# Substitutions in a nanobody directed at small nuclear ribonucleoprotein E

The site on small nuclear ribonucleoprotein E posed a problem of mixed chemistry. Aromatic and aliphatic side chains lay among charged and polar groups, across a helix, strands and loops, so a binder had to cover nonpolar surface without leaving buried polar groups unpaired.

Target sequence: MAYKGPAKVQKVMVQPINLIFRYLQNRSRVQVWIYENITTRIEGHIVGFDEYMNLVLDDAEEFNIKTKNRKELGRIMMKGDNITLIQSLDSTNSSG

Starting nanobody sequence: QVKLQESGGGLVQPGGSLRLSCASSVPISSFTFLGWYRQAPGKQRELVAGILRGGTAGYADSVKGRFTISRDDAKNTVFLQMNSLTTEDTAVYYCNALRIRGSRFYEYWGQGTQVTVSS

Predicted complex (target, then binder):
């Protein structure tokens, strides 16, 4: 029987709940990377999340990393299926 | 209208225990997140413990191993068991509930219950 490697989804699932909890706890502003969109990021303060990694952001902005344009979005919800990566803007060390 | 009511606070000696309760006027199964925050004098309100609808719980580093959040959906109540209390745990404790529906987010707070740990 052919050996199958471990599921790649586990890397994402192991980290997100505890990490999101810390962002909520610290009132961190985060940058959220969107699946298959390398130019546009969403930034905001995490104020809620659920077991499916859906994320509620307050004071959210759409940020275009090429043009540096920002568009205010207010309070939004992002579907977990569309999230590739979440980074803190407040606690992130720029050297890292 | 959603109402959250905390109870179980009080005065306790260091090393002691308290159990906080938060009763909801609506089924707690309708909330995506239930949490306990605390605010000590002169400090910002901080998230102490949270529990998702599916039962996954998270804790602030300062309370891990000492505090346990739990929920009883049949009683519409969320609990915070606090053991090995220290004076640093003195604060007003607030119950918090979050509901996500579509693109909307609803947040609810109790009025708070005082916990005082004093030698």
């Amino acid at each position: 029987m052919a050996y199958k490697g471990p599921a790649k989804v586990q890397k994402v699932m192991v980290q997100p709940i505890n990490l999101i909890f810390r962002y909520l706890q610290n009132r961190s502003r985060v940058q959220v990377w969107i699946y298959e969109n390398i130019t546009t990021r969403i930034e905001g303060h995490i104020v809620g999340f659920d077991e499916y990694m859906n994320l509620v952001l307050d004071d959210a902005e759409e940020f275009n990393i090429k043009t540096k344009n920002r568009k205010e979005l207010g309070r939004i919800m992002m579907k977990g299926d569309n999230i590739t990566l979440i980074q803190s803007l407040d606690s992130t060390n720029s050297s890292g | 209208q959603v109402k959250l009511q905390e109870s179980g606070g009080g005065l306790v000696q260091p090393g002691g225990s308290l159990r906080l309760s938060c009763a909801s006027s609506v089924p707690i199964s309708s909330f995506t997140f239930l949490g306990w925050y605390r605010q000590a004098p002169g400090k910002q309100r901080e998230l102490v413990a949270g529990i998702l609808r599916g039962g996954t719980a998270g804790y602030a580093d300062s309370v891990k191993g000492r505090f346990t959040i739990s929920r009883d959906d049949a009683k519409n109540t969320v609990f915070l068991q606090m053991n090995s209390l220290t004076t640093e745990d003195t604060a007003v404790y607030y119950c918090n509930a979050l509901r996500i529906r579509g693109s909307r987010f609803y947040e609810y707070w109790g009025q708070g219950t005082q916990v005082t740990v004093s030698s």

Residues were numbered sequentially along each chain, rather than by an antibody convention. Each mutant was built on the best design so far, called the working design, and compared with it. All structures and outcomes were computed, and none was measured in an experiment.

## F33Y/G50A/F105R

With F33Y/G50A/F105R, predicted target engagement was reduced relative to the starting design. The substitutions added a hydroxyl in CDR1, a methyl group in CDR2 and a positive charge in place of a CDR3 ring. Neither nanobody could be placed reliably on the target, so contacts offered no explanation.

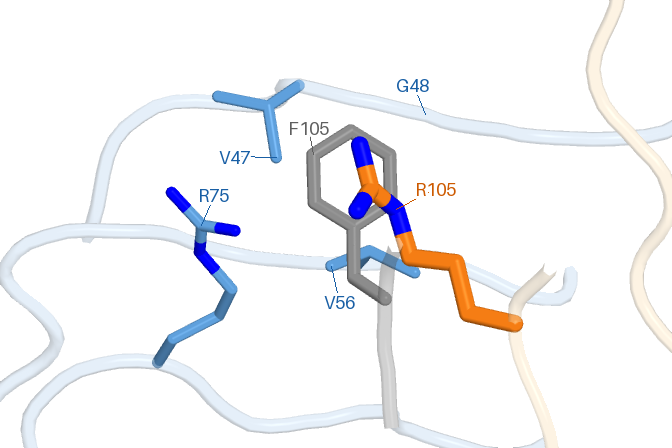
F105R is shown near target V47, G48, V56 and R75, with the old side chain in gray, the new one in orange and target residues in blue. These views use one predicted model apiece and draw its polar contacts as dashes; the description keeps to bonds found in a majority of the models.

## L52G/T56L

The predicted affinity of the L52G/T56L mutant, set against the working design, came out behind. CDR2 lost a leucine side chain at one position and acquired one at another. The binding orientation remained uncertain, leaving the cause unresolved.

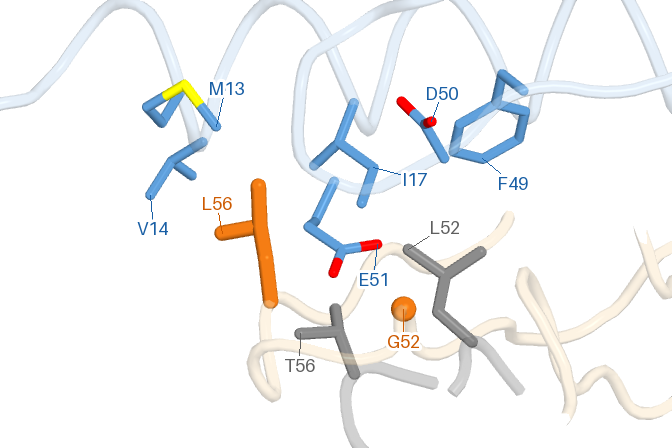
L52G/T56L is shown near target M13, V14, I17, F49, D50 and E51.

## I100L

Against the working design, the I100L mutant lost on predicted affinity. This CDR3 substitution moved a side-chain branch while preserving size and nonpolar character. No dependable structure of the complex emerged to explain the loss.

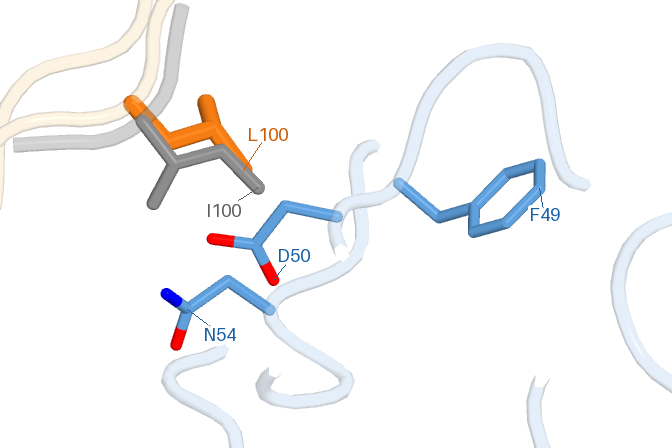
I100L is shown near target F49, D50 and N54, with the old binder superimposed on the new pose.

## F33A/S103A/F105L

F33A/S103A/F105L reduced modelled target engagement relative to the working design. It removed aromatic rings from CDR1 and CDR3 and a hydroxyl from CDR3. The interface was again too uncertain to interpret, and the starting sequence was retained.

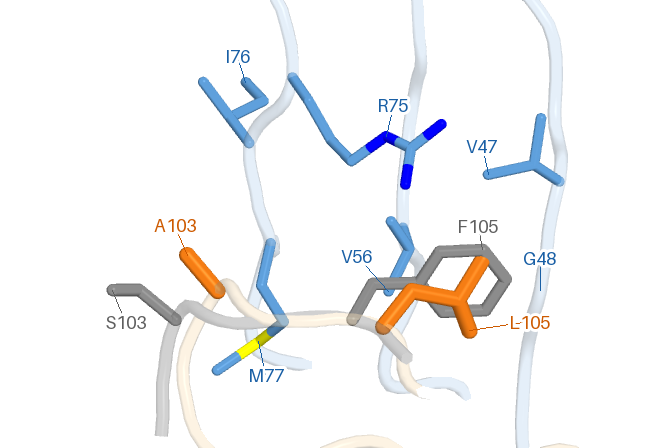
S103A/F105L is shown near target V47, G48, V56, R75, I76 and M77.

## L98K

The predicted affinity of the L98K mutant came out far ahead of the working design. The nanobody now adopted a well-defined orientation, in which K98 of CDR3 formed a hydrogen bond to the backbone of target V47. Unlike leucine, lysine carries an amine that can donate to a backbone carbonyl, which may have helped position the loop against the strand. This mutant became the working design.

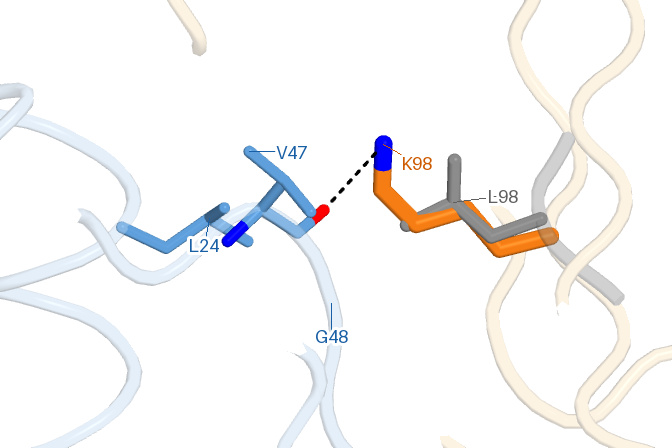
L98K is shown near target L24, V47 and G48.

## G58F/I100L

Against the working design, the G58F/I100L mutant won on predicted affinity. In CDR2, G58 had only grazed target F21, whereas F58 packed against target I17, N18, F21 and F49. In CDR3, I100 had contacted target F49, D50 and V56, while L100 lay against target N54 and V56. Binder F33 gained packing on target F49, and binder L47 and Y59 made backbone hydrogen bonds to target Q25 and R22, respectively. Binder R53 lost its packing on target E51.

Covering the largely nonpolar helix face with a ring was a plausible source of the gain. I100L alone had been unfavorable, but in a different background, so its share remained unknown. Both substitutions were carried forward.

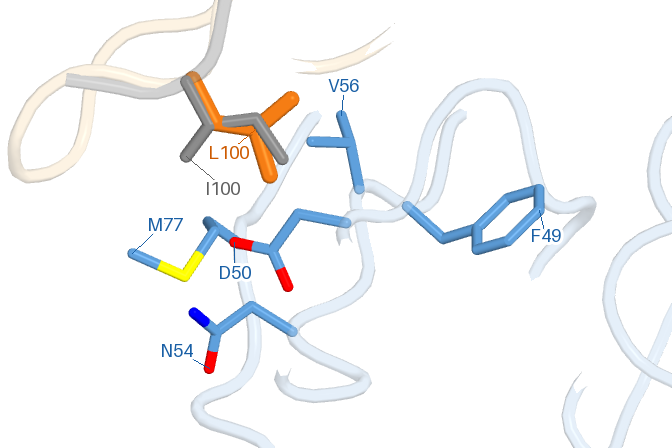
I100L is shown near target F49, D50, N54, V56 and M77.

## G50Y/G54N/S103W

With G50Y/G54N/S103W, predicted engagement fell relative to the working design. In CDR2, G50 had scarcely reached target F21, while Y50 packed against target F21, L24 and F49 and hydrogen-bonded to the F49 backbone. Binder position 54 stayed marginal to target E51, and W103 lost serine's faint contact with target M77.

Binder F33 exchanged target L24 for G48 and V56, binder L47 lost its hydrogen bond to target Q25, and binder L100 left target N54. The tyrosine may have made its contacts by displacing its neighbors.

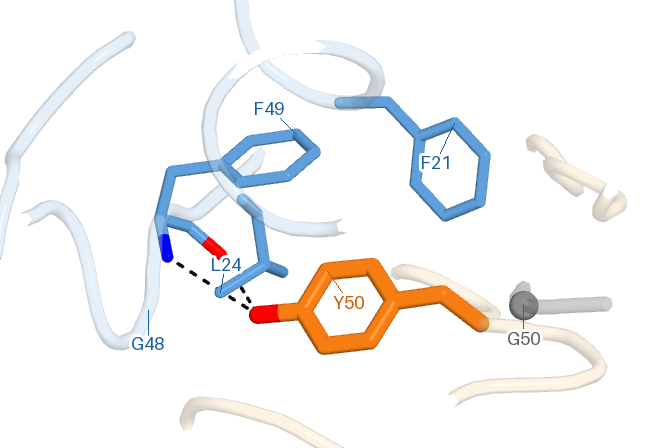
G50Y is shown near target F21, L24, G48 and F49.

## T32S/S103D/R104N

The computed affinity of the T32S/S103D/R104N mutant, set against the working design, came out ahead. S32 in CDR1 packed against target D50 as threonine had. In CDR3, position 103 still brushed target M77, and N104 now did so where arginine had lacked a stable partner. Binder L100 gained packing on target F49 and D50, suggesting that the benefit came indirectly, through a better-seated CDR3. All three substitutions entered the working design.

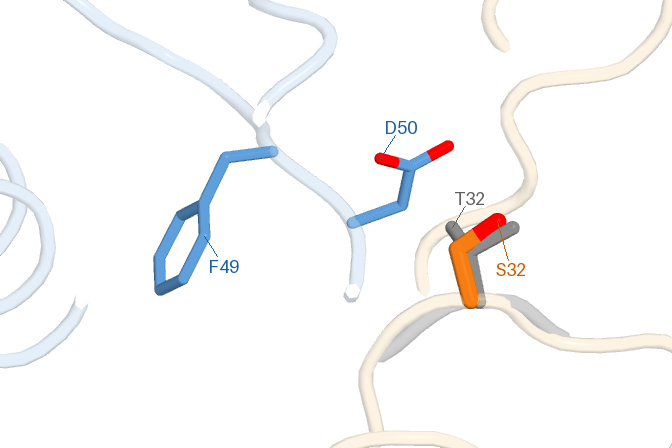
T32S is shown near target F49 and D50.

## F58W/F105S

Against the working design, the F58W/F105S mutant lost heavily on predicted affinity. W58 kept target N18 and F21 but gave up I17 and F49. F105 had covered target V47, G48, V56 and R75, whereas S105 packed only on V47 and V56, with hydrogen bonds to V47 and R75. Among other rearrangements, binder L47 lost packing on target F21 and L24. New hydrogen bonds, including one from binder S32 to the target F49 backbone, apparently could not replace the lost nonpolar fit.

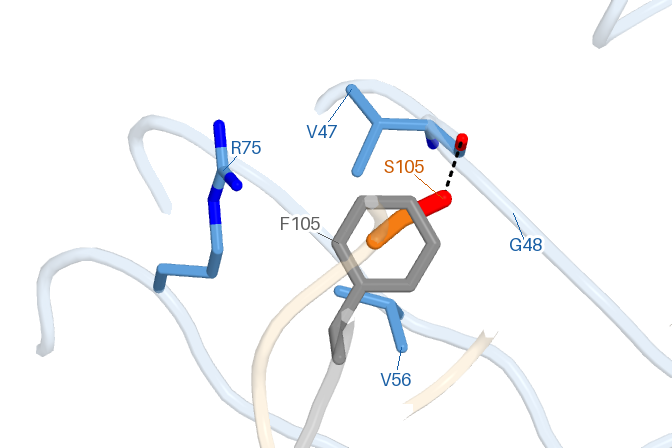
F105S is shown near target V47, G48, V56 and R75.

## F58S/K98Q/L100F

F58S/K98Q/L100F sharply reduced predicted engagement relative to the working design. S58 hydrogen-bonded to target N18 and touched F21, but no longer reached I17 or F49. Binder K98 had by now only glancing contacts, and Q98 restored the hydrogen bond to the target V47 backbone. F100 kept leucine's partners, while binder F33 lost target L24. Removal of the ring at position 58 was a likely contributor, although it was not tested alone.

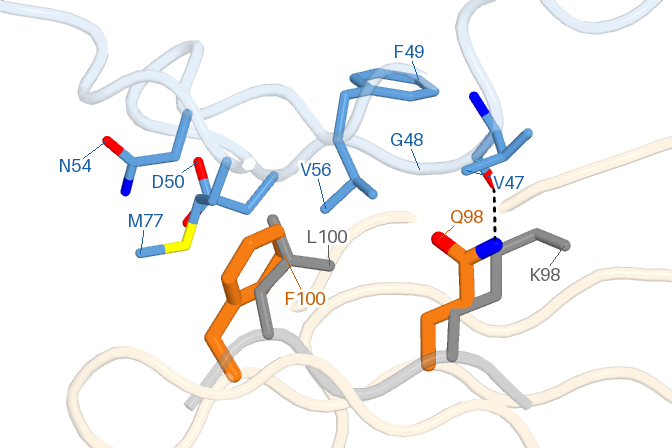
K98Q/L100F is shown near target V47, G48, F49, D50, N54, V56 and M77.

## S32T/N104S

The modelled affinity of the S32T/N104S mutant came out behind that of the working design. The restored threonine still packed against target D50, and S104 lost asparagine's light touch on target M77. These small differences did not clearly account for the decline.

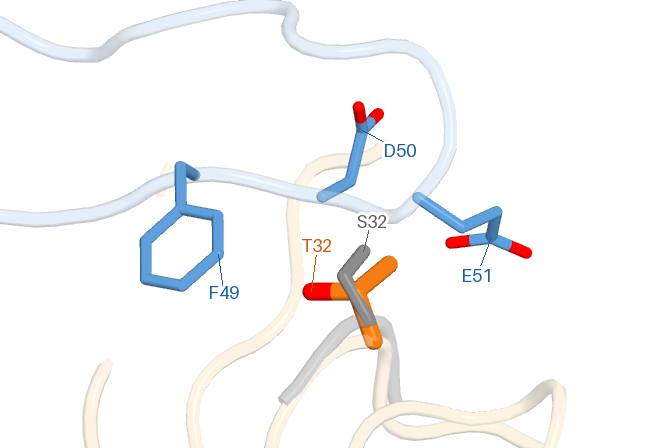
S32T is shown near target F49, D50 and E51.

## L52W/G54V/F58M

Against the working design, the L52W/G54V/F58M mutant lost by a wide margin on predicted affinity. Binder L52 had packed against target I17, F49, D50 and E51, sharing I17 and F49 with binder F58, while G54 had no lasting contact. The mutant could no longer be placed reliably. Added bulk at positions 52 and 54, together with loss of the ring at 58, may have spoiled the fit of CDR2.

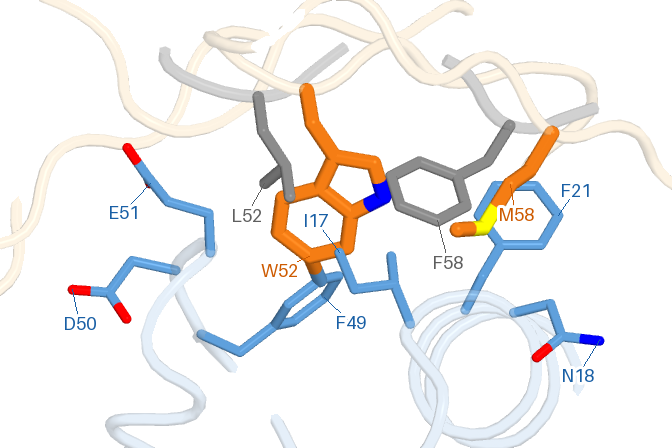
L52W/F58M is shown near target I17, N18, F21, F49, D50 and E51.

## L100W/R101I

With L100W/R101I, computed engagement was reduced relative to the working design. Although larger than leucine, W100 retained only target V56 and M77, losing F49, D50 and N54. I101 lacked arginine's slight contact with target M77. The rigid indole probably suited this stretch of the target less well than leucine did.

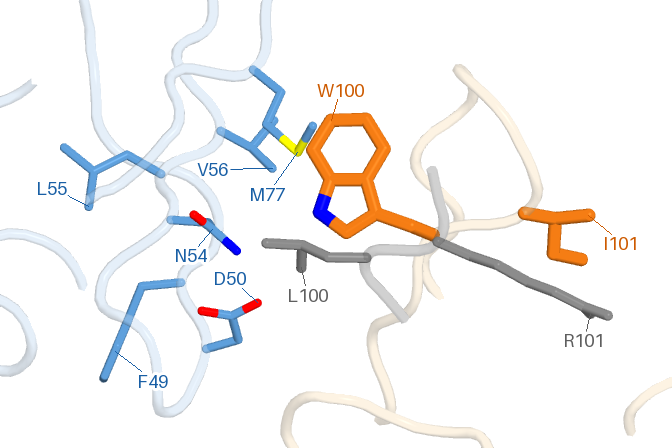
L100W/R101I is shown near target F49, D50, N54, L55, V56 and M77.

## R53H/G102Y

The predicted affinity of the R53H/G102Y mutant, set against the working design, came out about even. R53 in CDR2 had formed a salt bridge with target E51, which histidine hardly reached. The backbone of binder G54 gained a hydrogen bond to that glutamate, possibly in compensation. Y102, like glycine, only skimmed target M77. Neither substitution was kept.

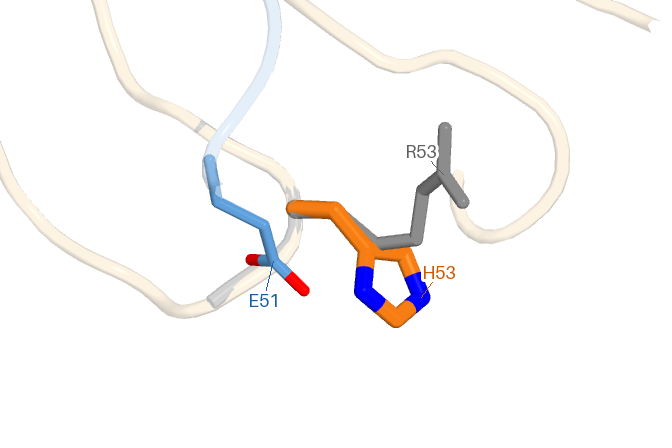
R53H is shown near target E51.

## F33Y/R53F/N104Y

Against the working design, the F33Y/R53F/N104Y mutant lost badly on predicted affinity, and its orientation became uncertain. Binder F33 had rested among target F21, L24 and F49, where a hydroxyl could be costly to bury. F53 could not form arginine's salt bridge to target E51, and Y104 enlarged a peripheral residue. These possible causes could not be separated.

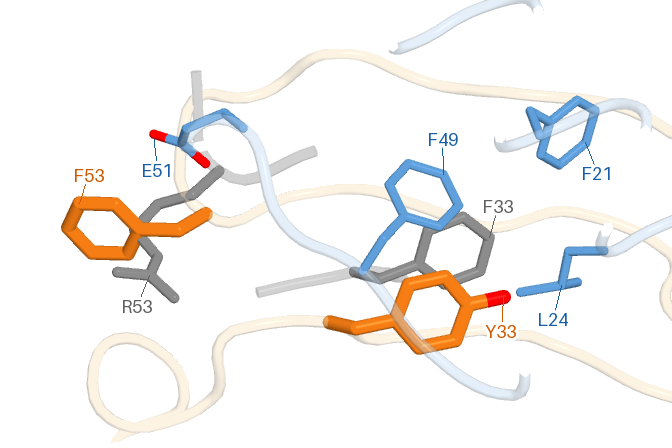
F33Y/R53F is shown near target F21, L24, F49 and E51.

## L52F/N104S

L52F/N104S greatly reduced modelled engagement relative to the working design. F52 retained leucine's partners, target I17, F49, D50 and E51, and S104 still grazed target M77. However, binder F33 lost target L24 and F49, and binder F58 also lost target F49. N104S had appeared earlier without those losses, suggesting that the larger residue at 52 crowded the neighboring rings.

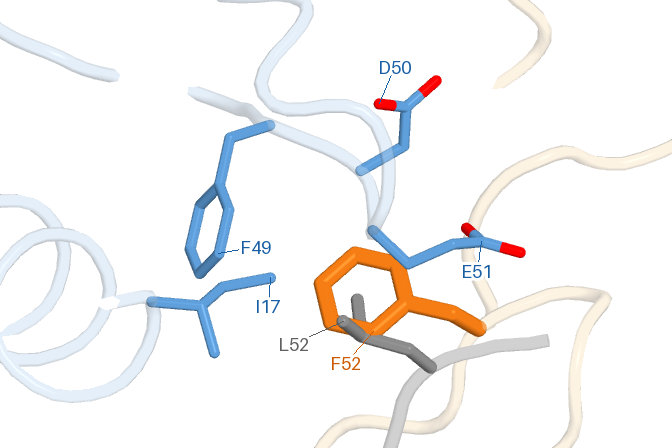
L52F is shown near target I17, F49, D50 and E51.

## R53H/G54K

The computed affinity of the R53H/G54K mutant came out roughly level with the working design. Histidine again gave up the salt bridge to target E51. Unlike glycine, K54 packed against that glutamate and hydrogen-bonded to it through its backbone, while binder K98 regained its bond to the target V47 backbone. Gains and losses appeared to balance, and the working design was unchanged.

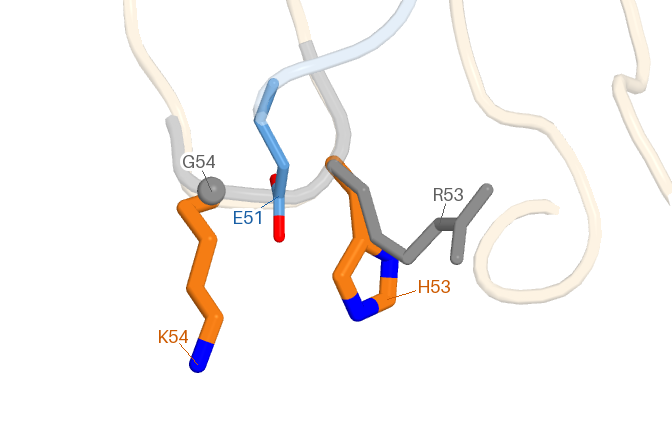
R53H/G54K is shown near target E51.

## L52H/K98R/F105W

Against the working design, the L52H/K98R/F105W mutant lost heavily on predicted affinity. Histidine brought polarity to a position that had touched target I17 and F49, while arginine and tryptophan enlarged residues beside target V47 and G48. Either a polar mismatch or crowding was plausible, but the mutant gave no reliable complex in which to distinguish them.

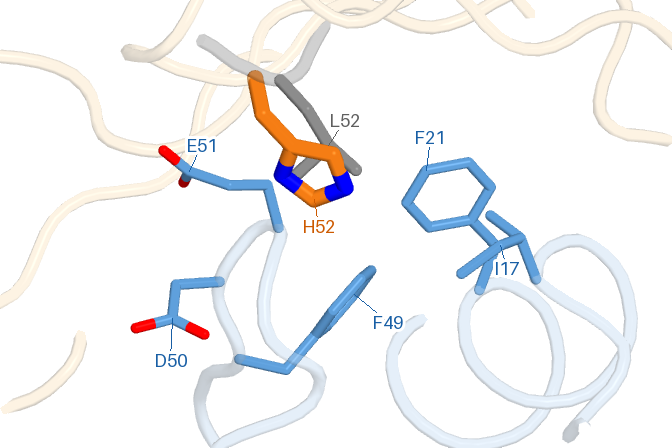
L52H is shown near target I17, F21, F49, D50 and E51.

## L100K/G102F

With L100K/G102F, predicted engagement fell far below that of the working design. K100 kept target N54 and M77 but lost F49, D50 and V56. F102 lacked even glycine's faint contact with target M77, and binder F105 lost target V47. Lysine formed no salt bridge with target D50, so its charge may have been a liability on this partly nonpolar surface.

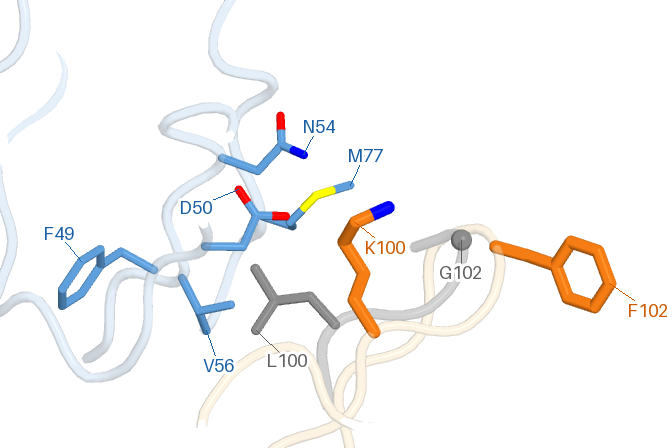
L100K/G102F is shown near target F49, D50, N54, V56 and M77.

## The final design and the preferences of the site

The best design carried T32S/G58F/L98K/I100L/S103D/R104N. Its predicted affinity was far better than that of the starting nanobody, and its interface was modelled with confidence.

Final sequence: QVKLQESGGGLVQPGGSLRLSCASSVPISSFSFLGWYRQAPGKQRELVAGILRGGTAFYADSVKGRFTISRDDAKNTVFLQMNSLTTEDTAVYYCNAKRLRGDNFYEYWGQGTQVTVSS

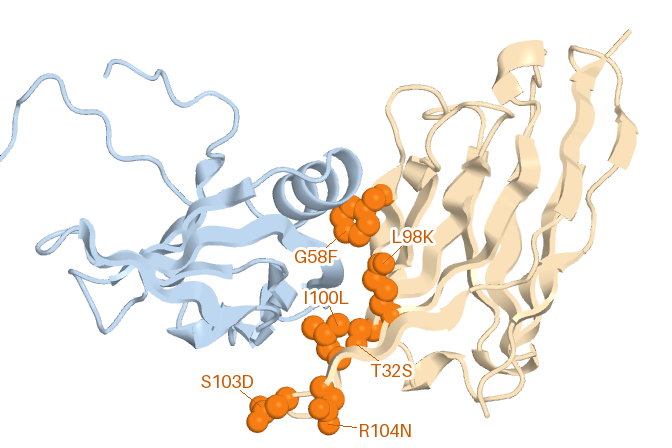
The final complex is shown with the target in pale blue, the binder in pale orange and the side chains that differ from the start as orange spheres.

The predictions favored a closely fitted nonpolar core. Binder F33 and F58 bridged the target helix and F49, L52 lay against target I17 and F49, and L100 and F105 covered the strand surface around target V56. Lysine at binder position 98, beside the target V47 backbone, gave the only gain traceable to a single substitution, although its hydrogen bond did not always persist.

Polar contacts bordered this core. Framework R45 and L47 made backbone hydrogen bonds to target R27 and Q25, and binder D61 and R53 paired with target R22 and E51. The R53 salt bridge appeared replaceable when binder position 54 bonded to the same glutamate. Small polar residues at binder positions 32, 103 and 104 were favored as a set.

The predictions thus favored phenylalanine at binder positions 33, 58 and 105, leucine at 52 and 100, and lysine at 98. Judging from combined substitutions, they disfavored extra bulk at 50, 52 and 100, tryptophan in place of the core phenylalanines at 58 and 105, and polar or charged groups within the nonpolar core, even when these added hydrogen bonds.